# Substitutions in a minibinder against a Synechocystis excinuclease subunit

The target is the nuclease subunit of the excinuclease complex from Synechocystis, or possibly one domain of it.

Target sequence: MADSLPDLADLTPLPFLTTAGTIDPSYEKRIGVYAIFDQHQTLQYVGYSRNLAISLLQHLVRQPDHCHGLKVHTVDRPDRQLLVQIQNHWLTGQFPPGNGSEAKLWSESINVQDYWTAAEATTVAKSEEGDKPKLLKKIARRLEAEILAKLEARGVRQQIRFNPKLKEQGLLDVT

Starting minibinder, 64 residues: QYYERLGLTREEWEQMKALERAGPKYTPEEQRQGQRFLELFQRAQERAFGDRDEDWDSWARRRQ

Computed backbone of the complex, before any changes:
């Protein structure tokens, strides 16, 4: 049992993306706790993961404007209780929006209903139930294109593939 | 409304958003208020996902 938990202030600040424009491949299959910072170095979210590379990519597509800096503490074993303890330790005295008012936007698949236009909402509401999956898929493809364009303009060079099965449900996610 | 899923009133939701904007340094009163909101969010997250996060449990089972 460790005598103390790692302190967020002691961790090295890292850019969210490598200079090659990717999530660092060394995070693949790595287990740990992470803190995400925006362009102004403001803490946005603290989370933990069994595969840091996947979780960081999910945050990047869900919050493309807010993933600029990163602090990471990795562990060797998938000890959820320890990861939660570290997460709570880092959140002590801190109230980032991703662990509060924006938690849905950081932790859940992108839902088109959070972003669709009034015209799109009306079109879906008036459609027959059997037609709704195709309409939701069209909206999801519009949002996908907007997200990918924003990430490309920011310098992301990693290939990003959204799960095609989710689009008919009006959802976007990389898993 | 998302805040209703969390069991918060509209007033509590607005107070929490204001607190989030006030950081990263907080008065002792703000820290006590913020800690209360954080605990509400963590409890709500546990109700929605449980201690066995579906993504966490799904990854663990796939490796077995």
């Amino acid at each position: 049992m460790a005598d103390s938990l790692p302190d967020l202030a002691d961790l090295t600040p890292l850019p969210f993306l490598t200079t090659a424009g990717t999530i660092d491949p060394s995070y693949e299959k790595r287990i740990g706790v992470y803190a995400i910072f925006d362009q102004h170095q403001t803490l946005q979210y603290v989370g933990y993961s069994r595969n840091l590379a996947i979780s960081l990519l999910q945050h990047l597509v869900r919050q493309p404007d807010h993933c600029h800096g990163l602090k990471v503490h990795t562990v060797d074993r998938p000890d959820r209780q320890l990861l939660v303890q570290i997460q709570n330790h880092w959140l002590t005295g801190q109230f980032p929006p991703g662990n509060g008012s924006e938690a849905k936007l950081w932790s859940e698949s992108i839902n088109v209903q959070d972003y669709w236009t009034a015209a799109e909402a009306t079109t879906v509401a008036k459609s027959e139930e059997g037609d709704k999956p195709k309409l939701l898929k069209k909206i999801a493809r519009r949002l996908e294109a907007e997200i990918l364009a924003k990430l490309e303009a920011r310098g992301v060079r990693q290939q990003i593939r959204f799960n095609p099965k989710l689009k008919e449900q009006g959802l976007l996610d990389v898993t | 409304q998302y805040y209703e899923r969390l069991g918060l009133t509209r007033e509590e939701w607005e107070q929490m958003k204001a607190l989030e904007r006030a950081g990263p340094k907080y008065t002792p009163e703000e820290q006590r208020q913020g800690q209360r909101f954080l605990e509400l969010f963590q409890r709500a997250q546990e109700r929605a996902f449980g201690d066995r996060d579906e993504d966490w449990d799904s990854w663990a089972r796939r490796r077995q």

The binder's three helices gather around the target loop running from Gly93 to Ser101 and the helices on either side. Its C-terminal tail reaches a second patch, around target Arg50, Pro78 and Arg80. All structures and outcomes here are computed predictions, untested by experiment.

Each trial is compared with the working design, the best so far, which at first is the starting sequence. Substitutions always refer to binder residues.

## Around target Phe95 and Ser101

Trial 1 is Trp13Ser + Leu38Phe. The tryptophan rests on target Ser101 and the leucine on target Leu91. The predicted effect is strongly negative, and the binder can no longer be placed reliably. Losing the large ring at 13 or crowding position 38 could each be responsible.

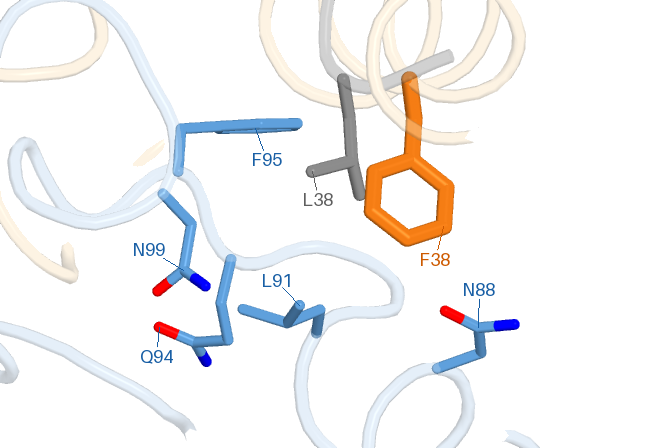
Leu38Phe near target Leu91, Gln94 and Phe95, with the old side chain gray, the new one orange and target residues blue. Here and below, any dashes link polar atoms that lie close in one sampled model; the text counts only contacts that most of the models share.

Trial 2, Pro24Tyr + Ala60Trp, changes a proline whose backbone hydrogen bonds to target Gln94 and an alanine that grazes target Arg50. The predicted effect is neutral. Binder Trp60 gains packing against target Pro78, but Tyr24 finds no stable partner, and binder Trp56 loses its backbone hydrogen bond to target Arg50. Gains and losses may cancel, and the pair is not kept.

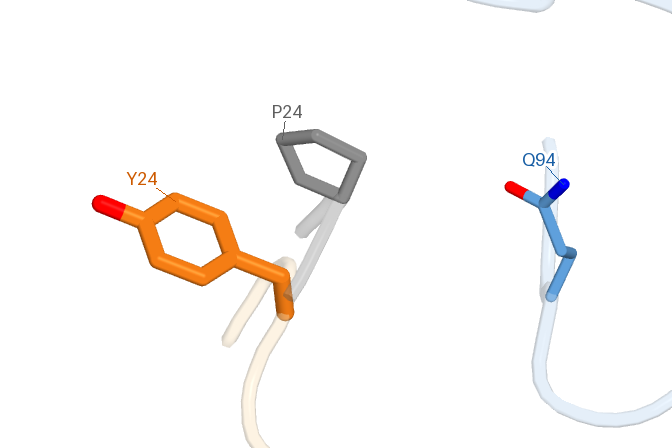
Pro24Tyr beside target Gln94.

Trial 3 is Met16Glu, at a helix 2 residue lying against target Gly100 and Ser101. This has a strongly negative predicted effect, with no dependable pose. Methionine can cover the loop with a flexible, nonpolar surface, whereas glutamate probably has to shed water there without a compensating charge.

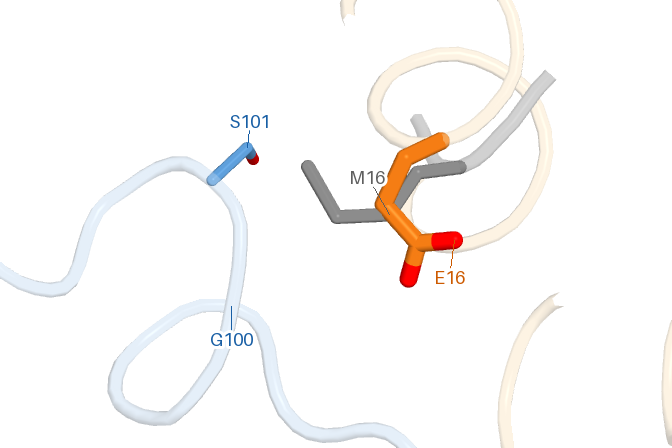
Met16Glu with target Gly100 and Ser101.

Trial 4, Leu38Ile, alters the helix 3 contact with target Leu91. The predicted effect is positive, and Ile38 enters the working design. It touches target Phe95 as well as Leu91, suggesting that branching nearer the backbone suits this hydrophobic patch. Binder Gln42 and Asp53 gain hydrogen bonds to target Gln87 and Gln81 respectively, although binder Trp56 loses its backbone bond to target Arg50.

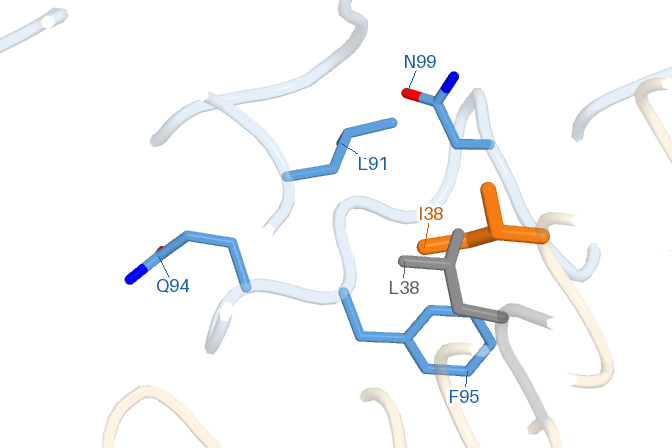
Leu38Ile among target Leu91, Gln94, Phe95 and Asn99.

Trial 5 combines Tyr3Trp + Met16Leu + Leu19Met + Tyr26Phe. Binder Tyr3 has no consistent contact, but the other three all touch target Phe95. Met16 also covers target Gly100 and Ser101, and Tyr26 covers target Gly93 and Gln94. The predicted effect is large and negative, leaving the binder's placement uncertain. Each swap is chemically mild, so exact shape around Phe95 may matter, though no single substitution can be blamed.

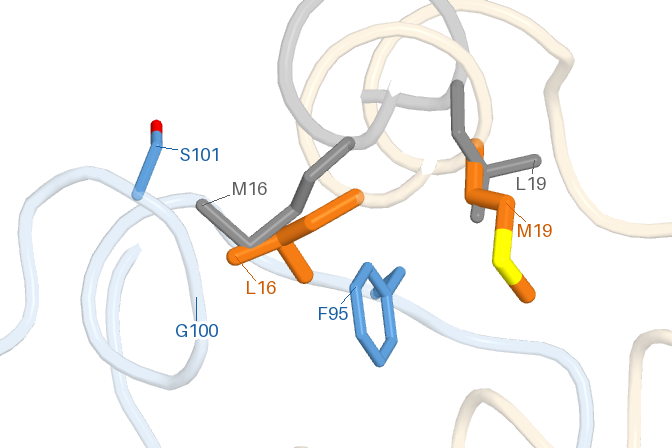
Met16Leu and Leu19Met with target Phe95, Gly100 and Ser101.

## Binder helices 3 and 1

Trial 6 is Gln35Phe + Phe41Tyr. The glutamine has no regular partner, while the phenylalanine leans on target Ala103. Here the predicted effect is negative. Binder Phe35 reaches target Asn88, but Tyr41 only brushes target Asn99 and Gly100, and binder Asp51 and Asp53 lose hydrogen bonds to target Tyr48 and Gln81. There may be too little room for the added hydroxyl at 41.

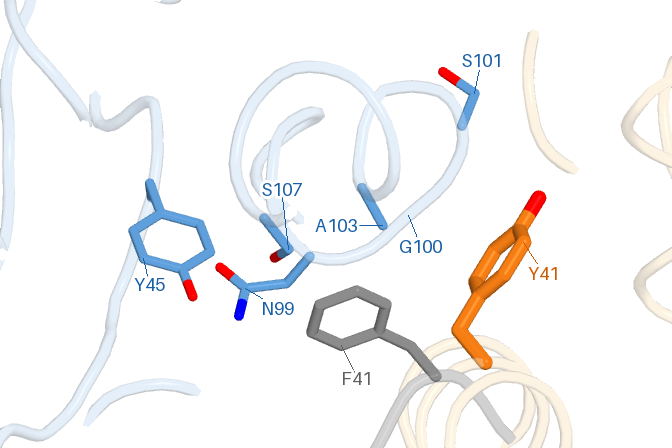
Phe41Tyr near target Asn99, Gly100 and Ala103.

Trial 7 makes Ile38Phe + Gln42Leu + Phe49Ile + Asp53Ala. The isoleucine touches target Leu91 and Phe95, the glutamine hydrogen bonds to target Gln87 and Asn88, and the phenylalanine lies on target Glu108. The aspartate pairs with target Arg80 and bonds to Gln81. Together they have a negative predicted effect. Binder Phe38 keeps the same partners, but Leu42 makes only glancing contact, and positions 49 and 53 disengage. A new hydrogen bond from binder Gln45 to target Gln87 apparently does not cover these losses.

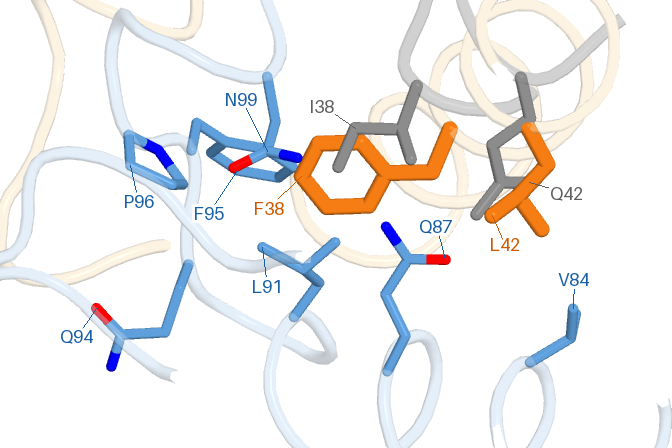
Ile38Phe and Gln42Leu with target Val84, Gln87, Leu91 and Phe95.

Trial 8, Tyr2Arg, replaces a ring resting on target Lys104. Its predicted effect is negative. The arginine still touches Lys104, but binder Arg5 loses its salt bridge to target Glu108, and helix 3 loses contacts with target Leu91 and Gln87. A positive charge beside the lysine plausibly unsettles this edge.

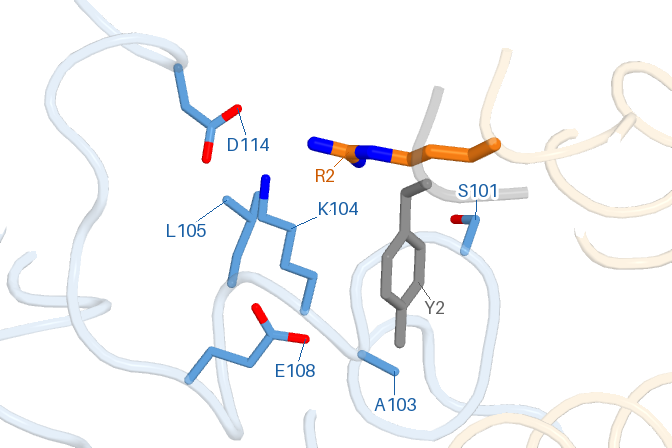
Tyr2Arg near target Ala103, Lys104 and Glu108.

## Binder helix 2 and the tail

Trial 9 is Arg5Lys + Glu20His + Glu46Arg + Asp53Ser. Binder Arg5 forms a salt bridge with target Glu108, as binder Glu46 and Asp53 do with target Arg80. Binder Glu20 lies against target Phe95 and Pro97 and hydrogen bonds to both the backbone and side chain of target Ser101. The predicted effect is strongly negative, and no trustworthy pose emerges. Likely contributors are disrupted bonding to Ser101 and the replacement of Arg80's acidic partners, one by a like charge.

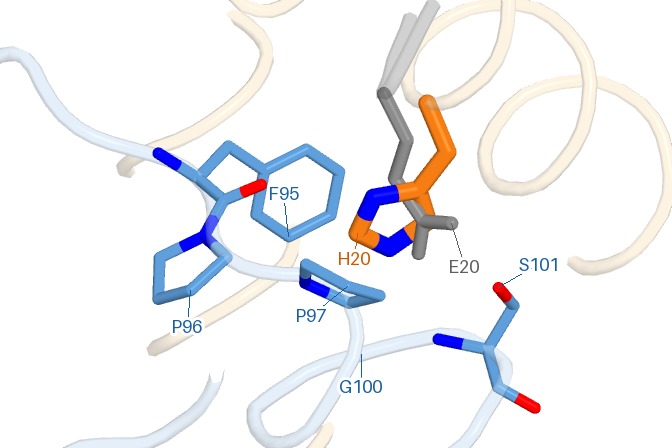
Glu20His with target Phe95, Pro97 and Ser101.

Trial 10, Glu20Trp + Trp59Ile, changes the same glutamate and a tryptophan touching target Ile31, Arg50 and Pro78. A strongly negative predicted effect follows, with the complex unresolved. Tryptophan cannot accept hydrogen bonds as a carboxylate does and may be too bulky at 20, though the tail substitution could also contribute.

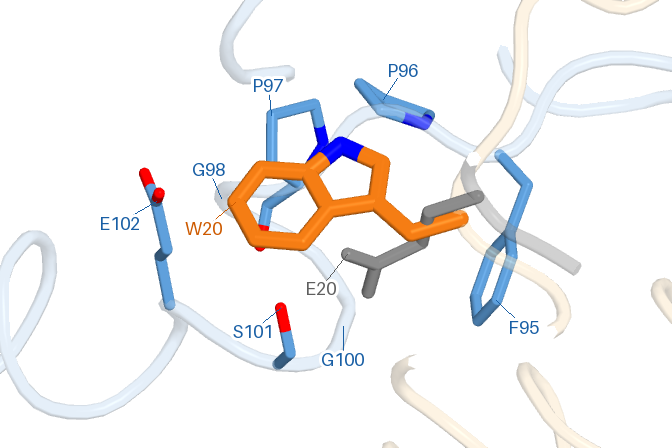
Glu20Trp, laid onto the earlier design's pose, with target Phe95, Pro97, Gly100 and Ser101.

Trial 11 is Trp56Asn, at a ring that contacts target Tyr48, Arg50, Pro78, Arg80 and Leu83. The predicted effect is negative. Asparagine holds none of these contacts, the binder shifts, and binder Asp51 parts from target Tyr48. A small polar group probably cannot span a surface of rings and long aliphatic segments.

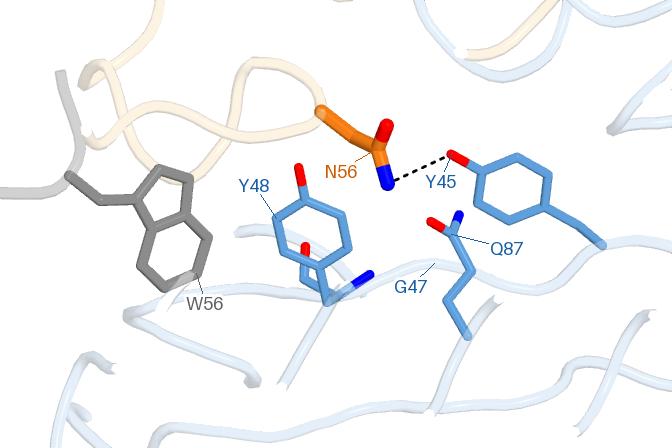
Trp56Asn, with the old binder laid onto the new pose, near target Tyr45, Gly47, Tyr48 and Gln87.

Trial 12, Glu20Ser, changes only the glutamate that bonds to target Ser101. The predicted effect is negative, and the pose becomes unreliable. Serine can hydrogen bond but is short and uncharged. Together with the histidine and tryptophan variants, this suggests a need for glutamate's reach and carboxylate.

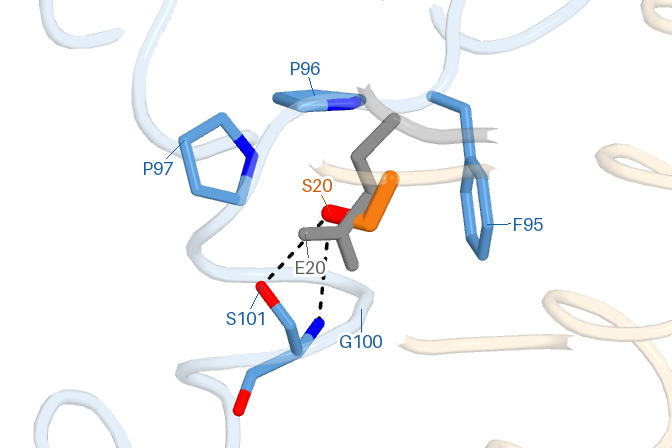
Glu20Ser beside target Phe95, Pro97 and Ser101.

Trial 13 joins Glu20Met + Pro24Gln + Gln42Leu + Trp59Gln. The glutamate bonds to target Ser101 and the glutamine to target Gln87 and Asn88. The proline skims target Gly93 and Gln94, and the tryptophan meets target Ile31, Arg50 and Pro78. The predicted effect is sharply negative, with no credible placement. Methionine and leucine offer similar bulk without the polar ends, so lost hydrogen bonds are a plausible cause, though not an isolated one.

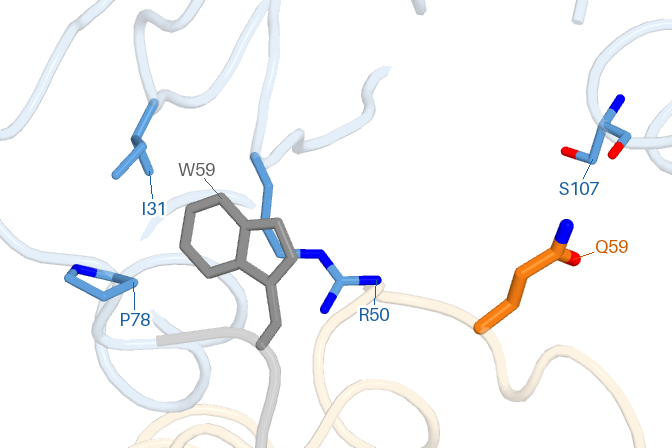
Trp59Gln, laid onto the earlier design's pose, with target Ile31, Arg50, Pro78 and Ser107.

## Binder helix 3 and the tail

Trial 14 is Gln35Arg + Phe41Val, at the unpartnered glutamine and the ring on target Ala103. The predicted effect is strongly positive, and both join the working design. The binder shifts, with Val41 settling on target Asn99 and Gly100 and Arg35 just grazing target Phe95. The gain comes despite lost hydrogen bonds to target Gln87 and Tyr48. A smaller residue at 41 may let the helix sit closer to the loop, which fits the tyrosine result, but position 35 changes in both trials.

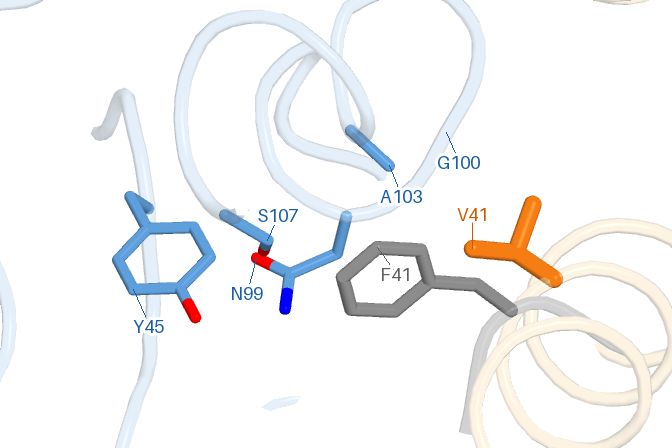
Phe41Val near target Asn99, Gly100 and Ala103.

Trial 15 is Gly34Ala + Asp55Phe + Trp56Phe + Trp59His. Binder Trp56 now rests on target Arg50, Arg80 and Leu83, while Gly34, Asp55 and Trp59 only brush target Phe95, Arg50 and Arg80 respectively. The set has a positive predicted effect and is carried forward.

The pose moves again. Binder Ala34 presses on target Phe95, which binder Met16 and Glu20 also regain. Binder Phe56 covers its predecessor's partners plus target Pro78, and its backbone bonds to target Arg80, which Phe55 hardly reaches. The new histidine lies against target Gln58, His59 and Ser107 and hydrogen bonds to target Ser55 and Arg62. A compact polar ring seems to suit that spot, but the credit cannot be divided among the four.

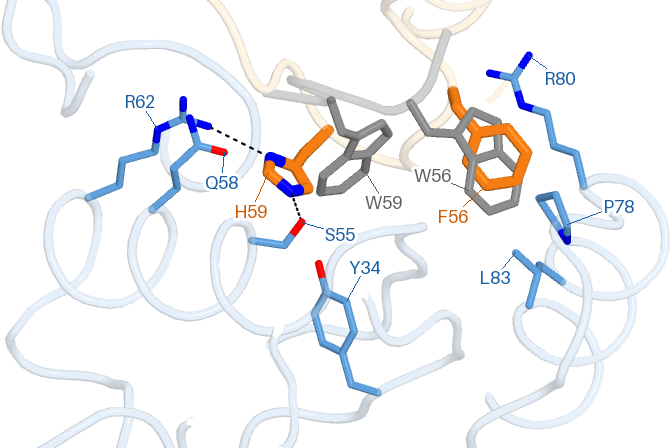
Trp59His and Trp56Phe, with the old binder laid onto the new pose, among target Ser55, Arg62, Pro78, Arg80 and Leu83.

Trial 16, Arg52Ser, changes a tail residue with no lasting target contact. The predicted effect is neutral, so the working design keeps arginine. Serine is equally unengaged, which probably explains the indifference, although binder Phe55 now rests on target Arg80.

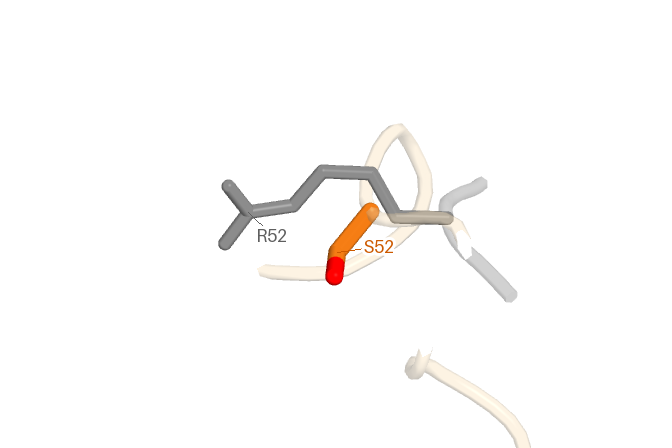
Arg52Ser, with no target residue close enough to draw.

## The whole interface

The best design comes from trial 15 and is predicted to be far better than the start, with a confidently modelled interface. It carries Gly34Ala + Gln35Arg + Leu38Ile + Phe41Val + Asp55Phe + Trp56Phe + Trp59His.

Final sequence: QYYERLGLTREEWEQMKALERAGPKYTPEEQRQARRFIELVQRAQERAFGDRDEFFDSHARRRQ

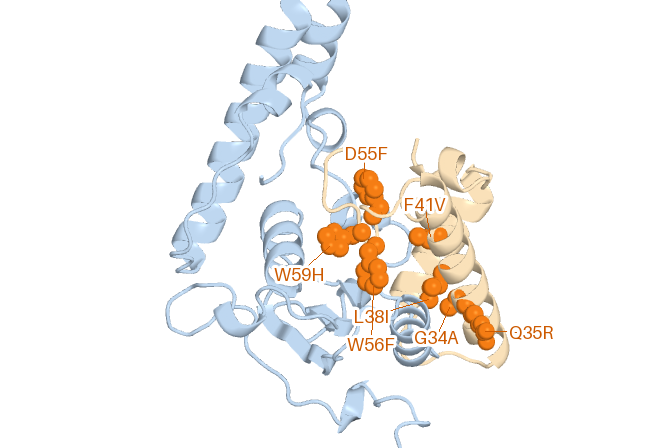
The final complex, with the target pale blue, the binder pale orange and side chains that differ from the start as orange spheres.

The predictions favor a binder that surrounds target Phe95 with closely fitted hydrophobic groups, here Met16, Leu19, Tyr26, Ala34, Phe37 and Ile38, while binder Glu20 hydrogen bonds to target Ser101. Single substitutions support Met16, Glu20 and Ile38, as well as tyrosine at 2 and an aromatic ring at 56 near target Pro78 and Leu83. Evidence from combined substitutions is less direct, but favors a small hydrophobic residue at 41, glutamine at 42 facing target Gln87 and Asn88, and histidine at 59 facing target Ser55 and Arg62.

They argue against a negative charge at binder position 16, a positive charge at 2 beside target Lys104, a small polar residue at 56, and giving up the carboxylate at 20.